The binder covers a long, mostly helical face of the Ska2 N-terminal domain-containing protein from Apocrita. Leucine, isoleucine and valine side chains run along this surface, with acidic residues beside them. The binder is a 74-residue minibinder that meets it with two helices.

Target sequence: MESAIGHLEQSVQKADGKLDMIAWQIDAFEKAFEEPEDEISVLRLLHSVHQVTKDYQNLRQEILEVQQLQKQLSDSLRAQLTQVHGHFNLLRNKIVGQTKPQLK

Starting binder: SDLERLEEIAEQLKRWMKRLYALMGRILDILARQLDKAAENGDDDGSEEQKAKIEKAMARVKELKAALEADMAN

Modelled complex:
């Protein structure tokens, strides 16, 4: 669990860095109005966008998987607590029943 | 706690997705300007090939943008 969450944190941080690079490329294109457009530069930008979109889809899937695991652990803990509360109530009813009839 | 870290990661991914969506809109603007510029350069075969490549790239960006819109809806 801990290493999976740490991996997700690093992956989102890397994704932010990739978006920063794409934003800088877009800024350069927007500012270079008179520069001759380079077909290779456009292809690089589209390749970067494609890669970032795949990274998003992978991250979304990984987050869903970790959320499902966390839900399973939470459900298991809830079931154990319910069982403990049931045992506690049975024990408490035993103690109360043993002390009730001696009120004389 | 692990739940708080997962919630923060999910929120960061939502903000990241919105930022990516905005960048795709700016990429479409760049491609539209390149398409207009290619149209100004005349009707030769090189110009028509370049226009076709730009239009294909715009269609691909629109597809990716639509996929993100679907994810933003849920």
């Amino acid at each position: 669990m801990e290493s999976a969450i740490g991996h997700l944190e690093q992956s989102v941080q890397k994704a932010d860095g990739k978006l920063d690079m794409i934003a800088w490329q877009i800024d350069a294109f927007e500012k270079a109005f008179e520069e001759p457009e380079d077909e290779i530069s456009v292809l690089r930008l589209l390749h970067s966008v494609h890669q970032v979109t795949k990274d998003y889809q992978n991250l979304r899937q990984e987050i869903l998987e970790v959320q499902q695991l966390q839900k399973q652990l939470s459900d298991s803990l809830r079931a154990q607590l319910t069982q403990v509360h049931g045992h506690f109530n049975l024990l408490r009813n035993k103690i109360v029943g043993q002390t009730k009839p001696q009120l004389k | 706690s692990d739940l708080e870290r997962l919630e923060e990661i999910a929120e960061q991914l939502k903000r990241w997705m919105k930022r990516l969506y905005a960048l795709m809109g700016r990429i479409l603007d760049i491609l539209a300007r390149q398409l207009d510029k290619a149209a100004e350069n005349g009707d030769d075969d090189g110009s028509e090939e370049q226009k076709a490549k730009i239009e294909k790239a715009m269609a691909r960006v629109k597809e990716l943008k639509a996929a993100l819109e679907a994810d933003m809806a849920n």

All structures are computer models, and the binding effects are predicted from them, not measured. Each variant is made from, and compared with, the parent, meaning the best design so far.

L6A/Q34M changes two residues in binder helix 1: Leu6, which rests on target Ile5, Val66 and Gln70, and Gln34, which only grazes the target. The pair is expected to hurt. Ala6 retains only target Gln70, while Met34 reaches target Val42. Lost hydrophobic bulk at position 6 may be responsible, though neither swap is tested alone.

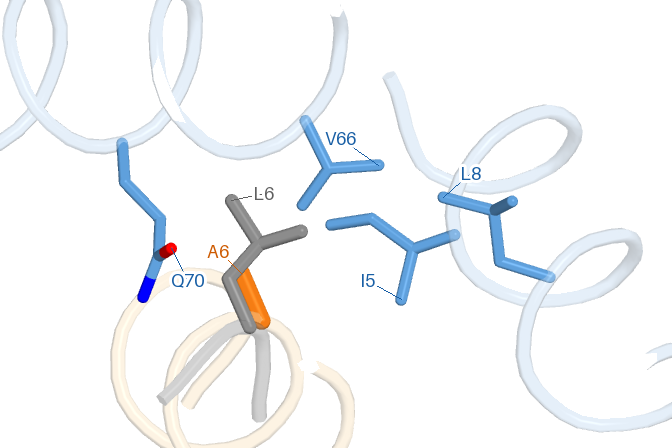
L6A, with the old side chain gray, the new one orange, and target Ile5, Val66 and Gln70 blue. In every panel, a dashed line is a polar contact in that particular model; a bond that most other predictions lack is treated as absent in the text.

D71F/N74W alters the binder's C-terminal end, where Asp71 hydrogen-bonds to target Tyr56 and forms a salt bridge with target Arg60, which Asn74 brushes. The modelled interface deteriorates. Phe71 lies against Arg60 and Trp74 against target Ile63, apparently a poor exchange for the polar bonds.

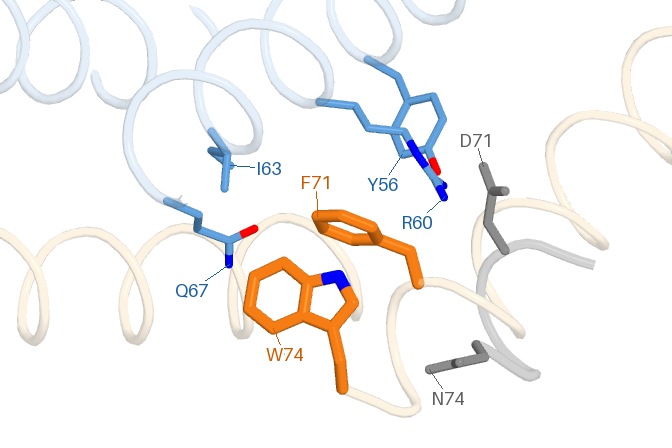
D71F/N74W near target Tyr56, Arg60 and Ile63.

R19Y/L23E replaces binder Arg19, salt-bridged to target Asp20, and binder Leu23, seated on target Leu19, Ala23 and Ile26. This is predicted to impair binding severely. The binder shifts, Tyr19 makes little contact, and Glu23 keeps only Ile26. Losing a positive charge and adding a negative one probably suits this acidic surface badly.

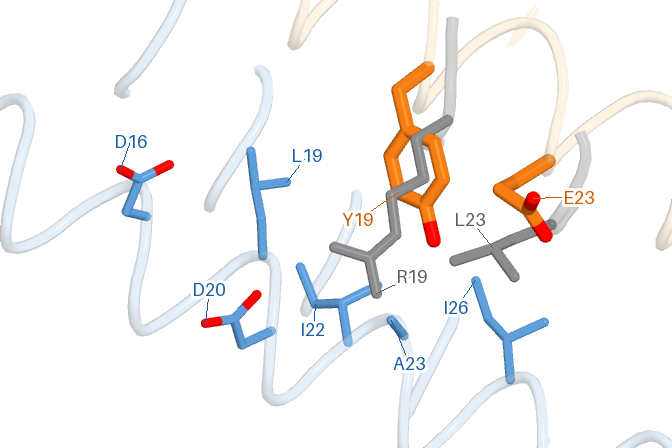
R19Y/L23E with target Leu19, Asp20, Ala23 and Ile26.

L13D puts an acid in place of binder Leu13, which touches target Tyr56, Leu59, Arg60 and Ile63. The variant is expected to be a weaker binder. The pose moves and Asp13 sits by target Gln67, plausibly because burying a carboxylate in the original patch is costly.

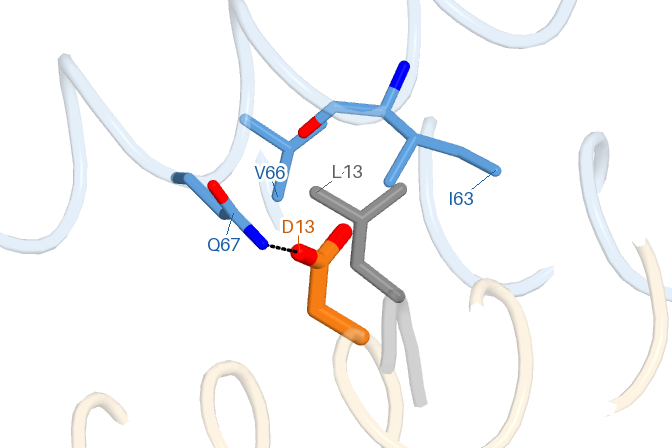
L13D by target Ile63, Val66 and Gln67, with the old binder overlaid on the new pose.

L6R/R33K swaps binder Leu6, on target Ile5, Val66 and Gln70, and binder Arg33, which skims target Phe29, Glu30 and Phe33. Together they are expected to hurt. In a shifted pose, Arg6 meets target Ile5, Leu73 and Leu77, and Lys33 has no stable partner. Leucine may again fit position 6 better.

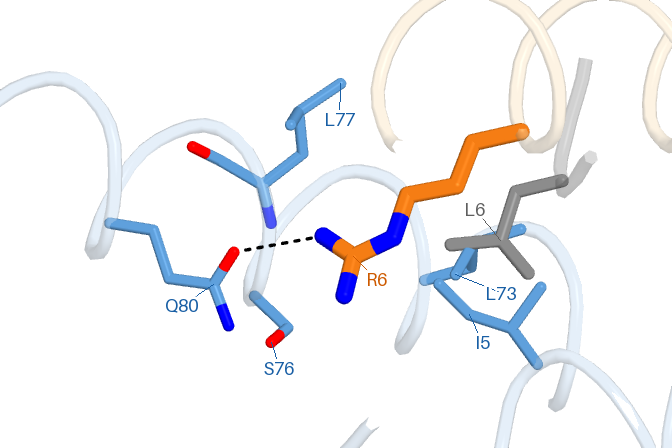
L6R near target Ile5, Leu73 and Leu77, with the old binder overlaid on the new pose.

D71V removes the binder carboxylate that bonds to target Tyr56 and Arg60. The swap is predicted to impair binding. Val71 still touches both but forms neither bond, suggesting that contact alone is insufficient here.

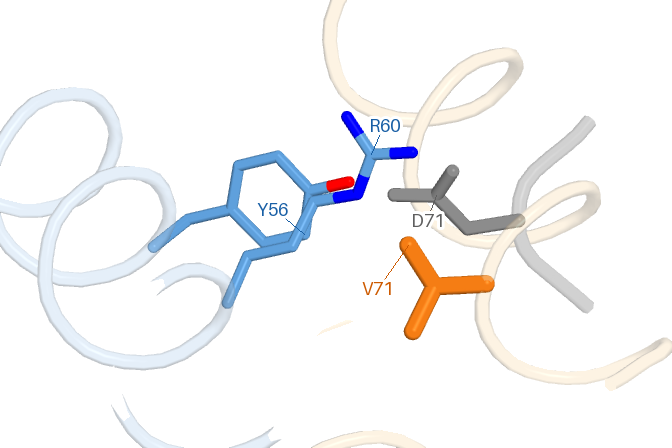
D71V beside target Tyr56 and Arg60.

N41K changes binder Asn41, which has no lasting contact with the target. The modelled interface deteriorates. Lys41 finds no partner either, yet the pose shifts and contacts far along helix 1 rearrange. The local contacts do not explain this.

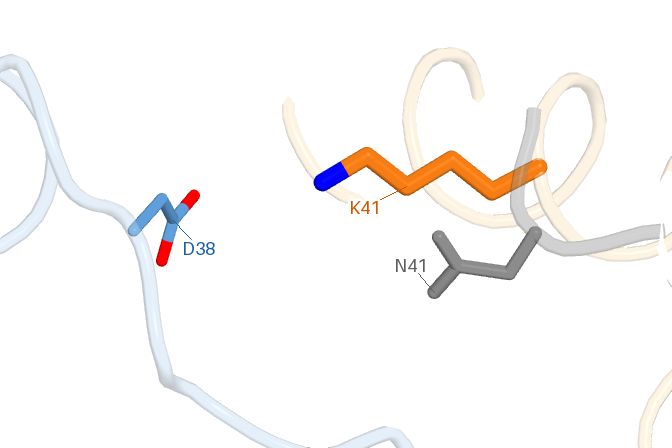
N41K and target Asp38, with the old binder overlaid on the new pose.

R5V/R26V replaces two binder arginines: Arg5 pairs with target Glu2 and Glu9, and Arg26 with target Asp27 and Glu30. A much weaker binder is expected. Val5 still touches target Ile5, but Val26 hardly reaches target Ile26. The combined loss of salt bridges is the likely cause.

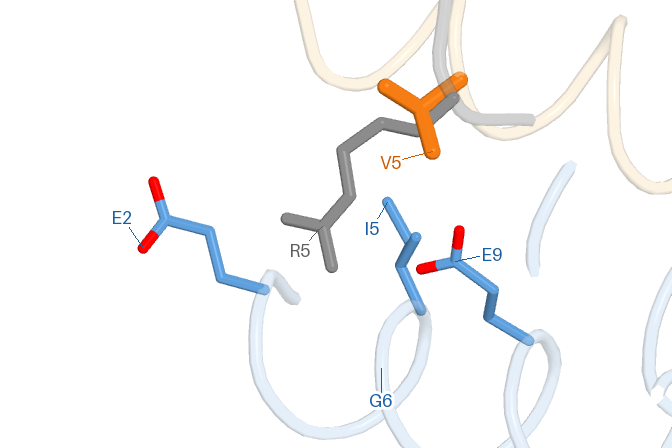
R5V with target Glu2, Ile5 and Glu9.

L20I moves the side-chain branch of binder Leu20, which lies on target Leu19 and Val52. It is expected to hurt. Ile20 keeps both partners and adds target Tyr56, while distant binder Lys37 loses its salt bridge to target Glu37. Nearby contacts offer no clear reason.

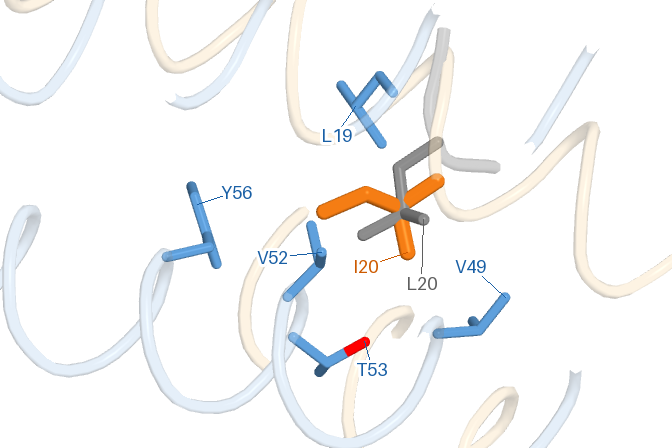
L20I among target Leu19, Val52 and Tyr56.

I30M/D71M substitutes methionine for binder Ile30, against target Phe29 and Glu30, and for binder Asp71, bonded to target Tyr56 and Arg60. The swaps are predicted to impair binding. Met30 keeps only Phe29 and Met71 only Tyr56. The missing acid probably contributes, as with D71V.

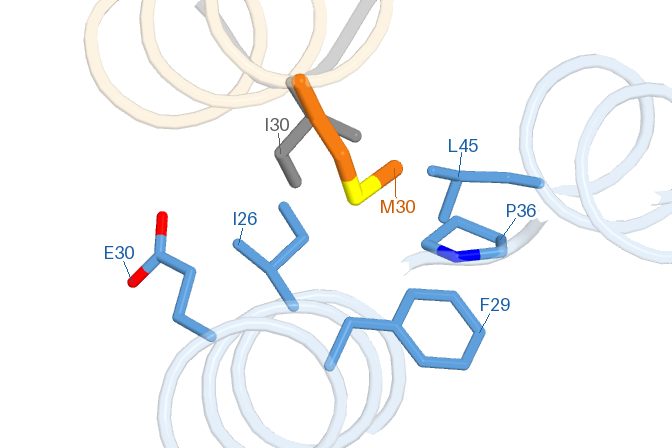
I30M near target Ile26, Phe29 and Glu30.

I27L/D71E changes binder Ile27, which contacts target Ile26 and Leu45, and lengthens the acid facing target Tyr56 and Arg60. The modelled interface improves, and this variant becomes the parent. Leu27 reaches target Val49, and Glu71 preserves the Arg60 salt bridge. Better hydrophobic fit with the charge retained may explain the gain, but neither swap can be credited alone.

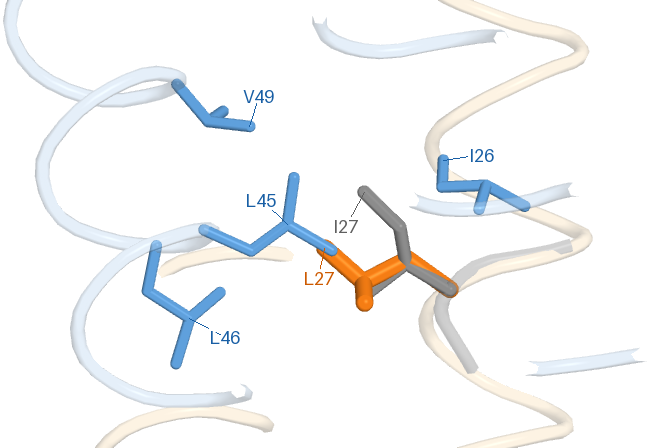
I27L with target Ile26, Leu45 and Val49.

Q50E gives a charge to binder Gln50, a helix 2 residue just within reach of target Glu39. This is expected to hurt greatly. Glu50 only grazes target Val42. Repulsion from the acidic target stretch around Glu39 is possible, but such sparse contacts do not account for the size of the effect.

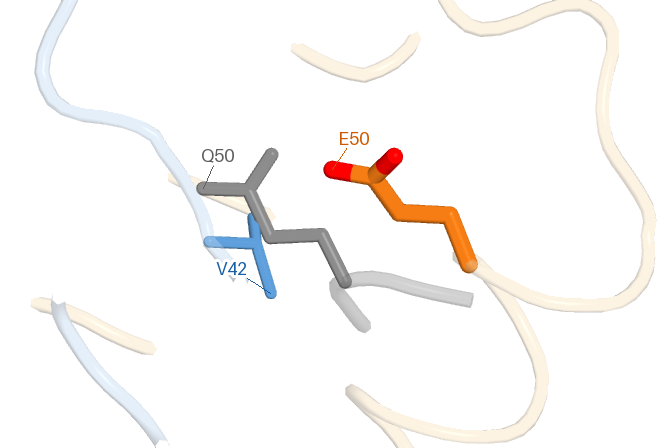
Q50E and target Val42, with the old binder overlaid on the new pose.

R26M replaces binder Arg26, which lies across target Ile26 and pairs with target Asp27 and Glu30. The result is expected to be a weaker binder. Met26 holds no consistent contact, supporting the inference that this position needs its positive charge.

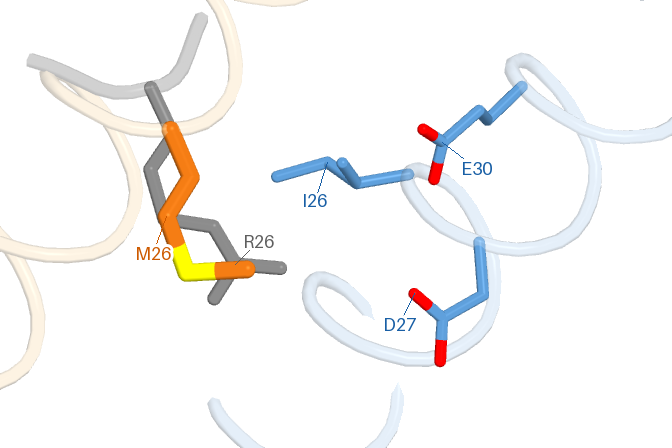
R26M beside target Ile26, Asp27 and Glu30.

E71M exchanges binder Glu71, the salt-bridge partner of target Arg60, for a neutral side chain. The modelled interface deteriorates. Met71 leans on target Tyr56 and Arg60, and salt bridges appear elsewhere, but these seemingly cannot replace the lost charge pair.

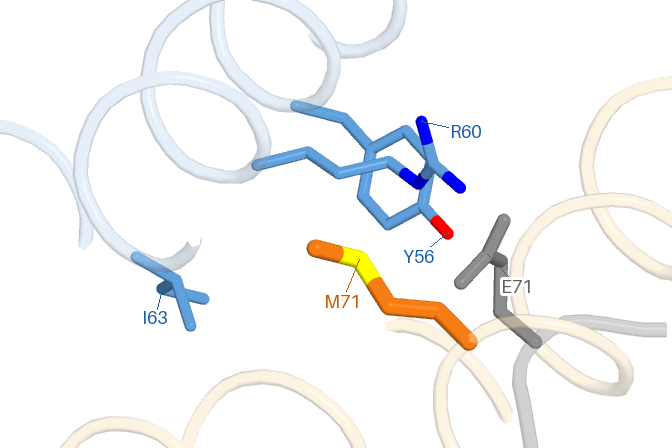
E71M near target Tyr56, Arg60 and Ile63.

K37H/A57I alters two lightly engaged binder residues, Lys37 near target Glu35 and Pro36, and Ala57 near target Leu46. The combination is predicted to impair binding. His37 meets target Phe33 and Ile57 meets target Val42 as the pose shifts. Added bulk at position 57 may displace the binder, though its effect is not isolated.

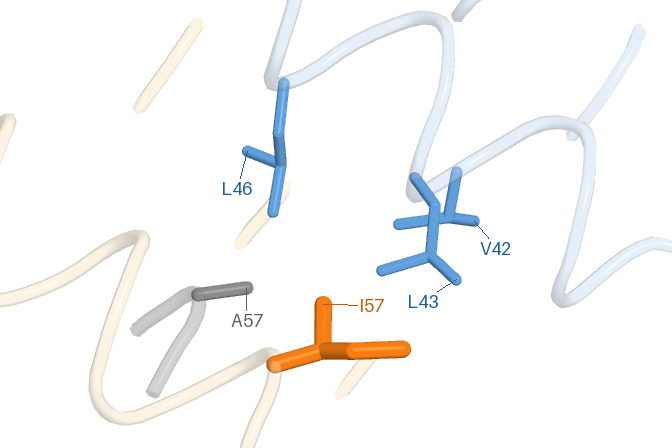
A57I with target Val42, Leu43 and Leu46.

W16Y shrinks binder Trp16, which covers target Ala15, Asp16 and Leu19 and hydrogen-bonds to the Ala15 backbone. The swap is expected to help and is carried into the parent. Tyr16 keeps Ala15 and Leu19, adds target Leu59 and hydrogen-bonds to target Asp55, while binder Arg19 gains a salt bridge to target Asp16. The ring and its hydroxyl probably suit a site that is both hydrophobic and acidic.

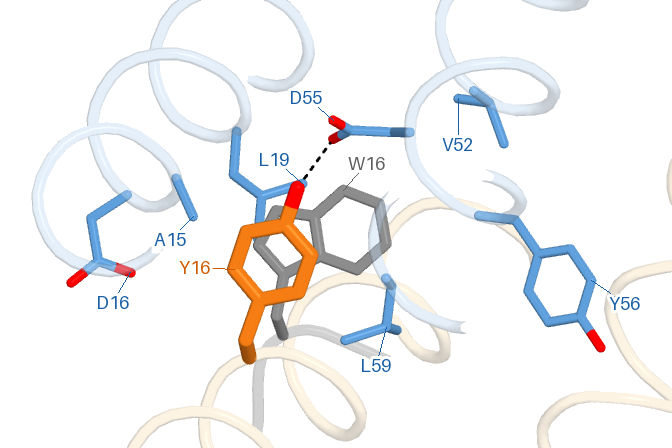
W16Y among target Ala15, Leu19, Asp55 and Leu59.

L31A/A38M trims binder Leu31, which sits on target Leu45 and Val49, and enlarges binder Ala38, which has no regular partner. The modelled interface deteriorates sharply. Met38 reaches target Val42, but Ala31 loses Val49 and binder Tyr16 loses its bond to target Asp55. A gap in the hydrophobic packing may be to blame.

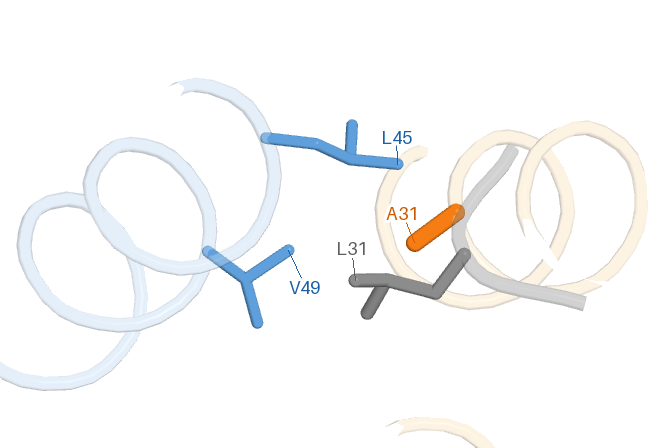
L31A beside target Leu45 and Val49.

M24Y puts an aromatic ring where binder Met24 touches target Val52. This is predicted to impair binding greatly. Tyr24 contacts target Val49 and hydrogen-bonds to target Thr53, but the pose shifts and binder Tyr16 loses its hydrogen bond to target Asp55. The rigid ring is probably too bulky here.

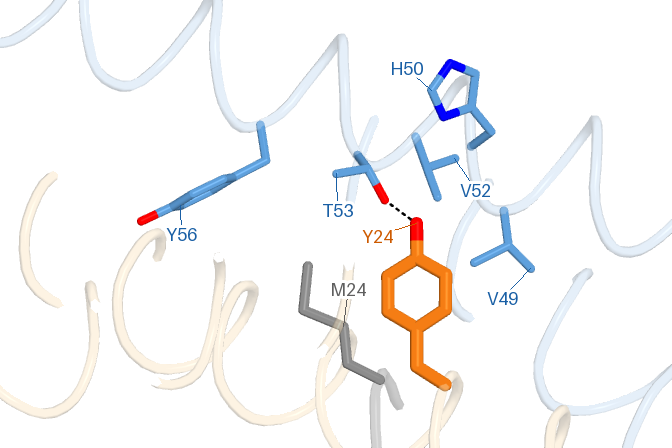
M24Y with target Val49, Val52 and Thr53.

L13K/I54Q replaces binder Leu13, nestled among target Val12, Leu59, Glu62 and Ile63, and binder Ile54, which skims target Val42. The variant is expected to be a far weaker binder. Lys13 keeps those neighbours and bonds to target Ser11 and Glu62, but Gln54 has no steady partner and binder Tyr16 loses target Asp55 and Leu59. As L13D suggests, burying a charge here may be costly, even with new bonds.

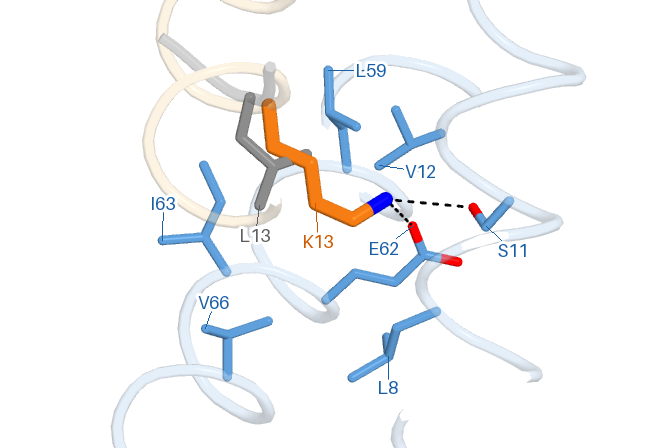
L13K among target Ser11, Val12, Leu59, Glu62 and Ile63.

The best design overall carries W16Y/I27L/D71E. Its interface is modelled with confidence, and it is expected to be a much stronger binder than the starting design.

Final binder: SDLERLEEIAEQLKRYMKRLYALMGRLLDILARQLDKAAENGDDDGSEEQKAKIEKAMARVKELKAALEAEMAN

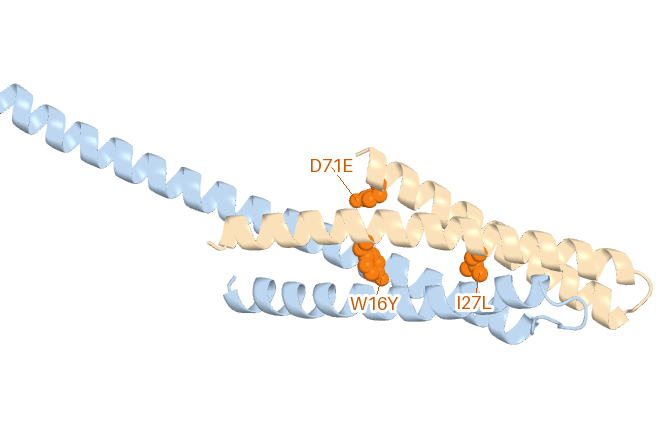
The final complex, with the target pale blue, the binder pale orange, and the W16Y/I27L/D71E side chains as orange spheres.

Against this target, the predictions favor a hydrophobic stripe along binder helix 1: leucines at 6, 13, 20, 23, 27 and 31, a flexible Met24, and Ile30. Single swaps support positions 13, 20 and 24, while the others rest on paired swaps and contacts. At position 16 they prefer tyrosine to tryptophan, with its hydroxyl reaching target Asp55.

Beside the stripe, they favor complementary charges: binder arginines at 5, 19 and 26 facing the target's acids, and an acid at 71, which paired with target Arg60 when introduced as glutamate, although that pairing is not evident in the final model. They disfavor charges within the stripe, shrinking its leucines, tyrosine at 24, glutamate at 50, lysine at 41, and trading salt bridges for hydrophobic contact. Extra contacts that come with a shifted pose are not predicted to help.